# Redesigning a nanobody against a TIGR04076 family protein

The target is a bacterial TIGR04076 family protein: MMAKVRITVVKRPVHEDLIDAYINKERYPDGFGRCPLWDEKKEFIVENWPDEPADFPCDWAWTDIQRDVAMLLFGANPPWMARPGTAISCCSDGFRPVSFLLERIEE

The starting nanobody, numbered sequentially rather than by an antibody scheme: EVQLVESGGGQVETGGSLRLSCQASGSTFSSLSLAWFRQRPGKEREFVATISSYGDRETYGSSVKGRFTISRDNAKSTVYLQMNSLKPEDTAVYYCYAFVGTFGSWGQGTQVTVSS

Predicted complex (target, then binder):
Amino acid sequence: MMAKVRITVVKRPVHEDLIDAYINKERYPDGFGRCPLWDEKKEFIVENWPDEPADFPCDWAWTDIQRDVAMLLFGANPPWMARPGTAISCCSDGFRPVSFLLERIEE
Amino acid sequence: EVQLVESGGGQVETGGSLRLSCQASGSTFSSLSLAWFRQRPGKEREFVATISSYGDRETYGSSVKGRFTISRDNAKSTVYLQMNSLKPEDTAVYYCYAFVGTFGSWGQGTQVTVSS
């Protein structure tokens, strides 16, 4: 059985202090809220790295996390994680980084 | 700055079809990913579909997959949503959203009403 990785959106922070201090308020007069791409679907399966899951909505976030996906698929158990075969990763949006739990799973 | 204008909304009977358009102006359209969202009466805004900047990847919400198709025409700076087999629960304001990384910009929305 080949292993797969489950990607789960576990947190969608909004760094309001950074937004208040640094956002272009002229461009975003109504505020700058959490990333809208993750409201409906929060769980995705990586079938065949390096292939992005077909229903994953953000290529930027995939680029940010796919090395952690690969690390898990190649057998790593990061020692800072409570459970083997898991990792926490995030996208590189500095104002509202989405946090992903990555879990190596058997099919 | 990217300006987005949706069109093509209207009233249609159950089982019918509509095609929404979103015309972009301003910055480089071909570098942006595009999405459609909708807000149904009494509900939060929800994801409908995305298309990558190159047009090679499309993602759909579970409630519309198989019925809706997103596409883009970079020469015309336009993204489309073809909506087939419409149901009353598809009644909503449909919004175009353009994004790359942190950048995101919303259109004003277009109303779609599906009568039973």

All structures and binding effects here are computed predictions, not measurements.

1. S105D changes a CDR3 serine that has no steady contact with the target. The mutant is predicted to bind more tightly than the starting design and becomes the current lead. D105 forms a salt bridge with target R27 and a hydrogen bond to target Y28, while the nanobody's F47 settles against target E40. Pairing an acid with the nearby arginine probably helps in this setting.

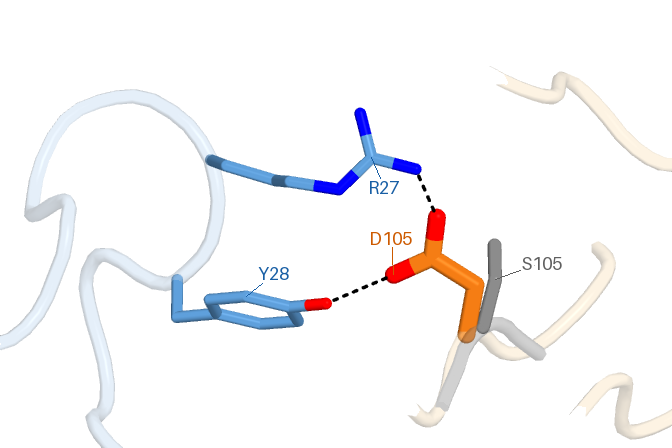
S105D beside target R27 and Y28, with the old side chain in gray, the new one in orange and target residues in blue. Only one of the repeated predictions is pictured each time, with dashes for its possible hydrogen bonds; the discussion ignores those that don't recur across predictions.

2. R57F replaces a CDR2 arginine that forms salt bridges with target E52 and D59 and hydrogen bonds to the target backbone at P53, A54 and F56. Built from the current lead, this mutant is a far weaker predicted binder and is dropped. Its modelled placement is too uncertain to read contacts from, but a phenyl ring can supply none of those polar bonds.

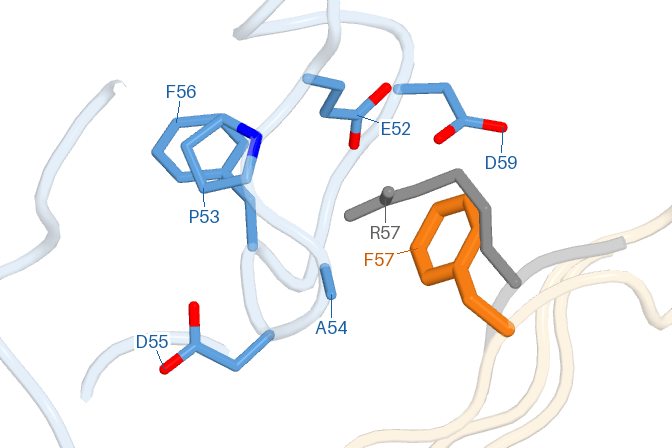
R57F with the target loop from E52 to F56, and D59.

3. T28S/D105S alters a CDR1 threonine with no steady target contact and removes the aspartate that engages target R27 and Y28. As a result, predicted affinity falls, and the lead stays. No reliable binding geometry emerges. Losing the aspartate's bonds may matter, but the two substitutions cannot be separated here.

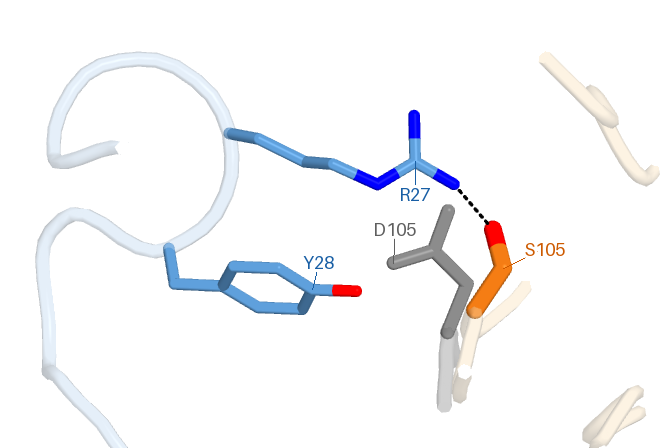
D105S near target R27 and Y28.

4. R57K swaps the arginine that holds target E52, D59 and the loop backbone for another positive residue. The complex is predicted to be weaker than the lead's, so arginine stays. The structure is again uncertain. Charge alone seems insufficient, perhaps because lysine's single amino group cannot span as many backbone oxygens.

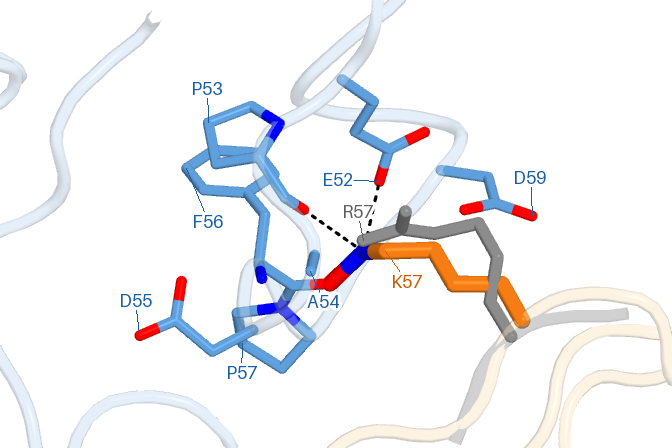
R57K with target residues E52 through P57, and D59.

5. V100A trims a CDR3 valine that rests against target W60. This mutant is the stronger predicted binder and takes over as lead. Alanine still touches W60, so the contacts do not explain the gain. A smaller side chain may simply fit more easily beside the large ring.

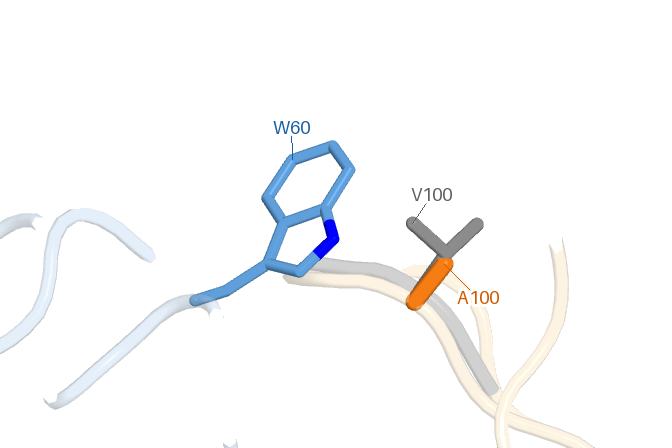
V100A next to target W60.

6. R57H/G104E replaces the arginine bonded to target E52, D59 and the loop backbone, along with a CDR3 glycine that only grazes target Y28. Computed affinity rises, and both substitutions are carried forward. H57 gives up the salt bridges but hydrogen bonds to target E52 and the backbone of P53, A54 and F56. E104 forms a salt bridge with target R96, lies against target F32 and bonds to target Y28 through its own backbone, while the nanobody's D105 loses its Y28 bond. Histidine plausibly preserves the hold on the loop as glutamate adds an anchor, though neither can be credited alone.

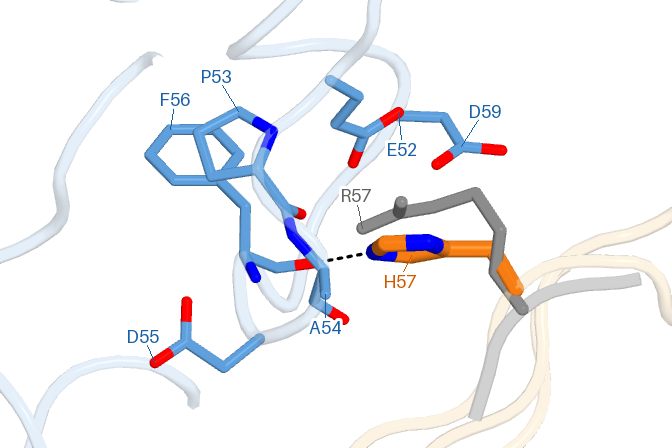
R57H with the target loop from E52 to F56, and D59.

7. S52N/G101N enlarges a CDR2 serine that brushes target D59 and a CDR3 glycine that brushes target W60, D93 and R96. The modelled complex is tighter, making this the current lead. N52 packs against target D59 and hydrogen bonds to it. N101 rests on target W60 and bonds to S92 and the D93 backbone. Neutral amides seem well suited to these acidic surroundings, although each one's share is unknown.

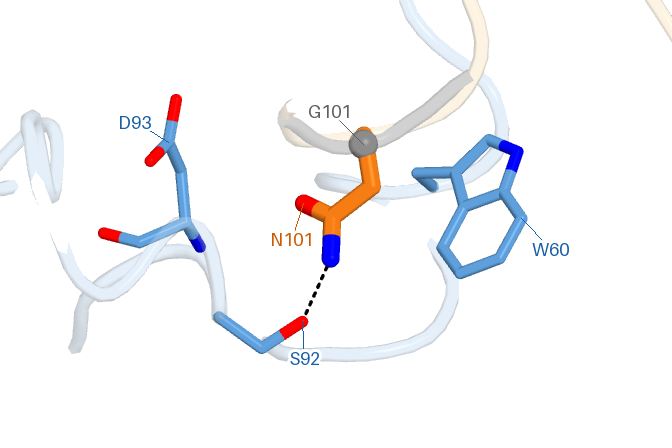
G101N among target W60, S92 and D93.

8. Y97I/N101D changes a CDR3 tyrosine lying on target P36 and the asparagine that engages target W60, S92 and D93. The mutant is a much weaker predicted binder and is set aside. I97 has no steady contact, and the nanobody's E104 comes off target F32. D101 keeps the asparagine's contacts but brings a negative charge close to target D64. Lost ring packing, charge repulsion or both could be responsible.

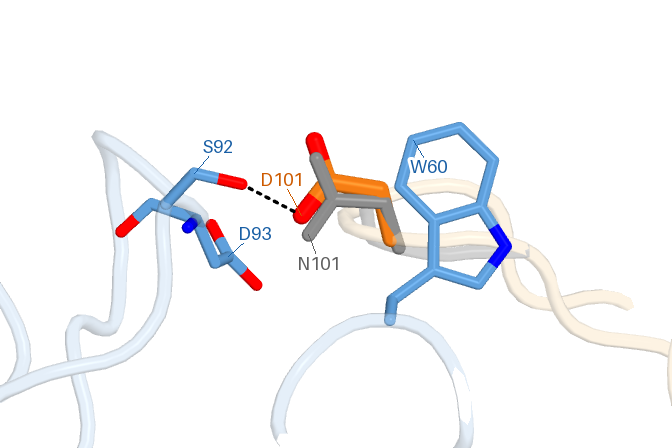
N101D among target W60, S92 and D93.

9. H57F replaces the histidine that packs against target E52 and A54 and bonds to the loop backbone. Predicted affinity drops sharply, and histidine stays. F57 retains only the packing on target E52. Since both side chains are flat rings, the loss suggests that histidine's hydrogen-bonding nitrogens are what count.

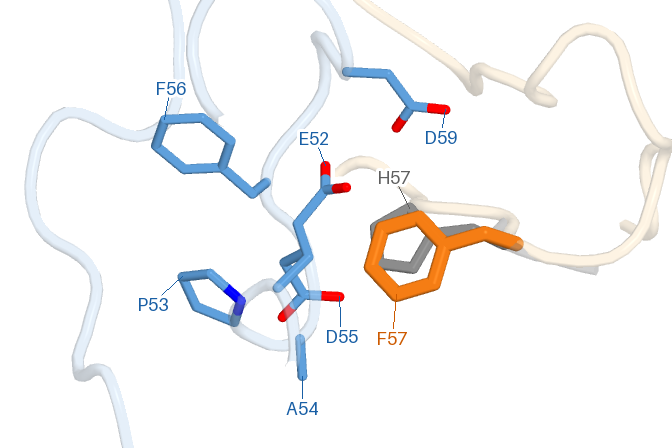
H57F with the target loop from E52 to F56, and D59.

10. S53P changes a CDR2 serine with no steady target contact. The mutant is predicted to bind about as tightly as the lead and is not adopted. Proline only skims target D59, so this position probably contributes little either way.

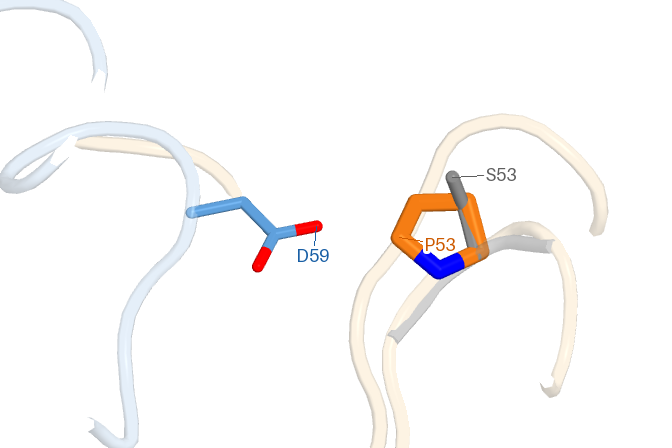
S53P near target D59.

11. D105S, this time alone, removes the salt bridge to target R27. The mutant is neither clearly stronger nor weaker in the prediction, and the lead keeps D105. Serine makes only glancing contact with R27. The aspartate may matter less than in mutant 1 because its Y28 bond is already gone and the neighboring E104 now secures this end of CDR3.

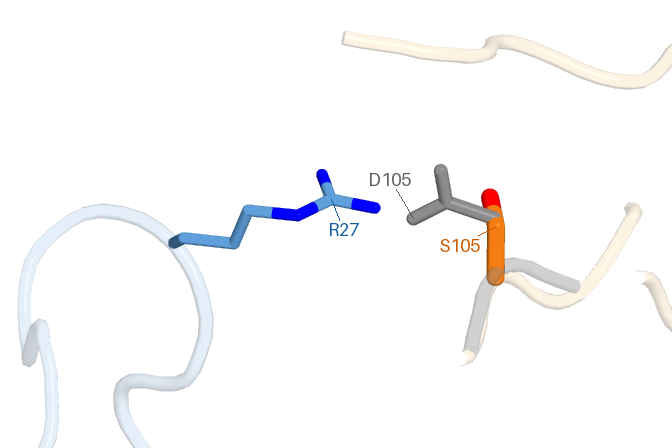
D105S beside target R27.

12. T50W puts a large ring in place of a CDR2 threonine that lightly touches target L37 and P57. Much of the predicted affinity is lost, and the mutant is rejected. W50 packs against target F56 and P57 and bonds to the P57 backbone, and the nanobody's T59 gains a bond to the backbone of target D55. However, H57 loses its bonds to target P53 and A54 and its packing on A54. The added bulk appears to disrupt a more valuable set of contacts.

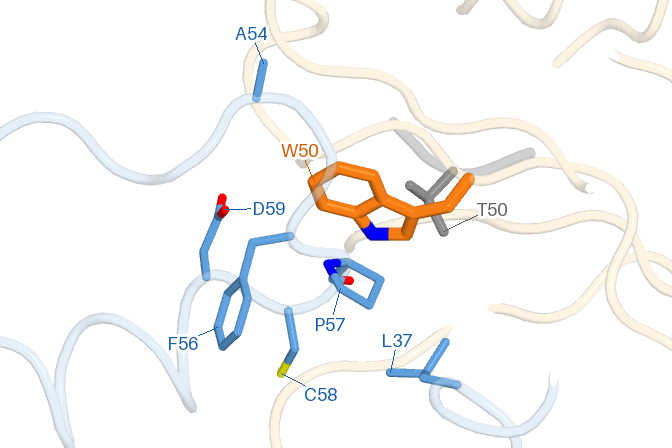
T50W with target L37, A54 and F56 through D59.

13. H57W enlarges the histidine that bonds to the target backbone at P53, A54 and F56. The predicted complex is weaker, so the lead stands. W57 packs along target E52, P53 and A54 but keeps only the F56 bond, and the nanobody's K65 picks up a salt bridge with target D55. Its lone ring nitrogen may explain why tryptophan loses less than phenylalanine yet falls short of histidine.

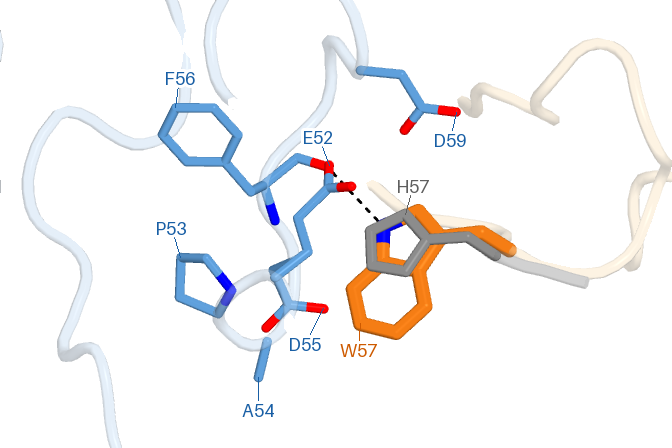
H57W with the target loop from E52 to F56, and D59.

14. F99L shrinks a CDR3 phenylalanine that sits against target L37 and C58. This mutant is the weaker predicted binder and is not kept. Leucine makes only faint contact with those two residues and with target W60 and R96. It is hydrophobic too, but probably lacks the reach and flat face to fill the space.

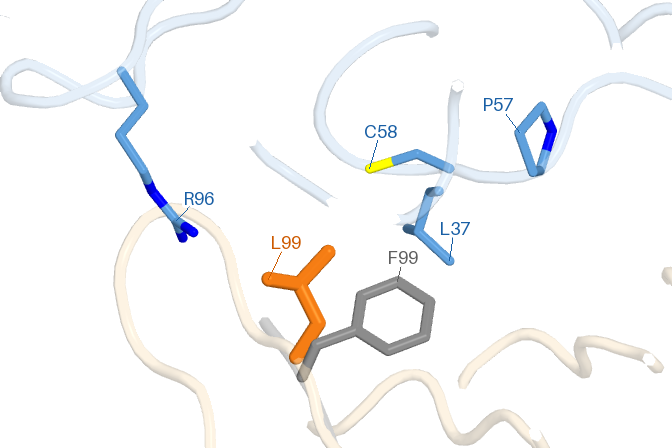
F99L among target L37, P57, C58 and R96.

15. N101H/T102N replaces the asparagine that engages target W60, S92 and D93, and a threonine that nestles against target F32, D93 and F95 while hydrogen bonding to D93. Computed affinity declines, leaving the lead unchanged. H101 keeps the W60 and S92 contacts but loses the D93 backbone bond. N102 trades all of threonine's contacts for a bond to the backbone of target G94, and the nanobody's H57 loses its bonds to target P53 and A54. A poorer fit around D93 is a plausible cause, though neither substitution is tested alone.

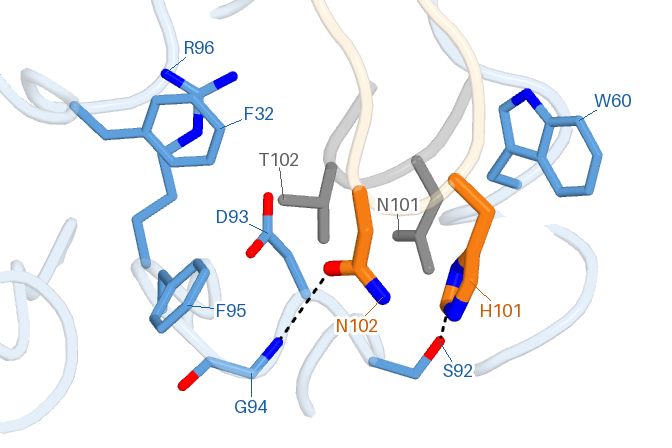
N101H/T102N with target F32, W60 and S92 through R96.

16. T59S/A100Q changes a CDR2 threonine resting on target D55 and the alanine against target W60. The mutant is predicted to bind less tightly than the lead and is dropped. Both contacts survive, S59 adds a bond to the D55 backbone, and the nanobody's T50 and K65 engage target P57 and D55, respectively. However, H57 lets go of target A54, and N101 loses its bond to target S92. Crowding by glutamine would fit the earlier preference for alanine over valine, but T59S may also contribute.

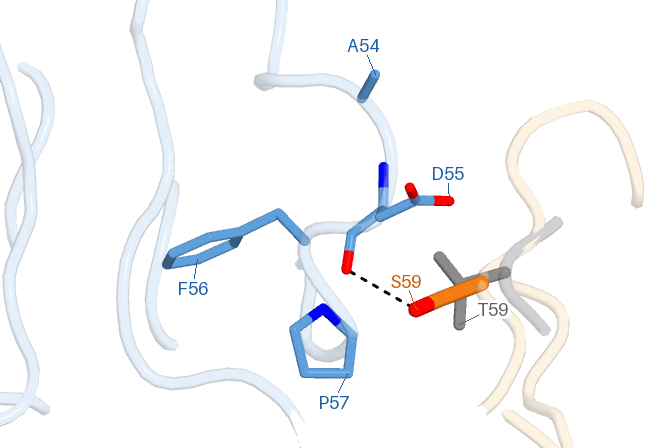
T59S with target A54, D55, F56 and P57.

The best design overall is mutant 7, carrying S52N/R57H/V100A/G101N/G104E/S105D. It is predicted to bind far better than the starting nanobody, with a confidently modelled interface: EVQLVESGGGQVETGGSLRLSCQASGSTFSSLSLAWFRQRPGKEREFVATINSYGDHETYGSSVKGRFTISRDNAKSTVYLQMNSLKPEDTAVYYCYAFANTFEDWGQGTQVTVSS

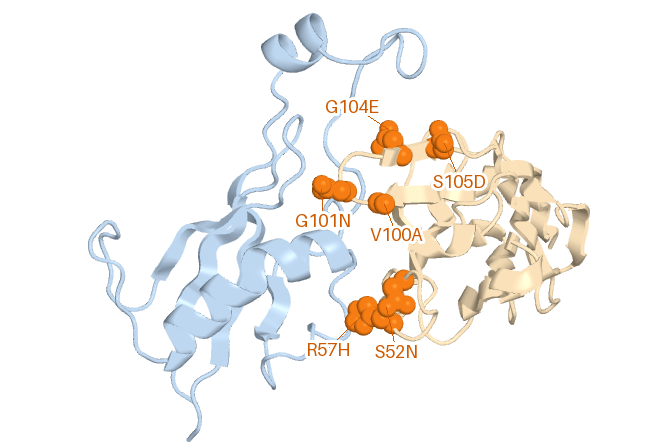
The whole final complex, with the target in pale blue, the nanobody in pale orange and the side chains that differ from the start as orange spheres.

In CDR2, the predictions favor a side chain at 57 that can make several hydrogen bonds to the target backbone at P53, A54 and F56. The best design uses histidine and arginine also serves, while lysine, tryptophan and especially phenylalanine fare worse. Nearby, N52 bonds to target D59, and position 50 does better with threonine than with bulky tryptophan.

In CDR3, they favor an aromatic ring at 99 against target L37 and C58, a small residue at 100 beside target W60, and an acid at 105 facing target R27, although that acid becomes dispensable in the later design. Evidence from paired substitutions also supports tyrosine at 97 on target P36, a neutral amide at 101 by target S92 and D93, threonine at 102 against target F32, D93 and F95, and glutamate at 104 opposite target R96. The framework adds untested contacts: E1 with target R27, F37 and W106 with target P36, and S62 with target E40.

The predictions argue against shrinking the aromatics at 97 and 99, placing a negative charge at 101 near target D64, or gaining new contacts at the expense of the backbone hydrogen bonds from position 57.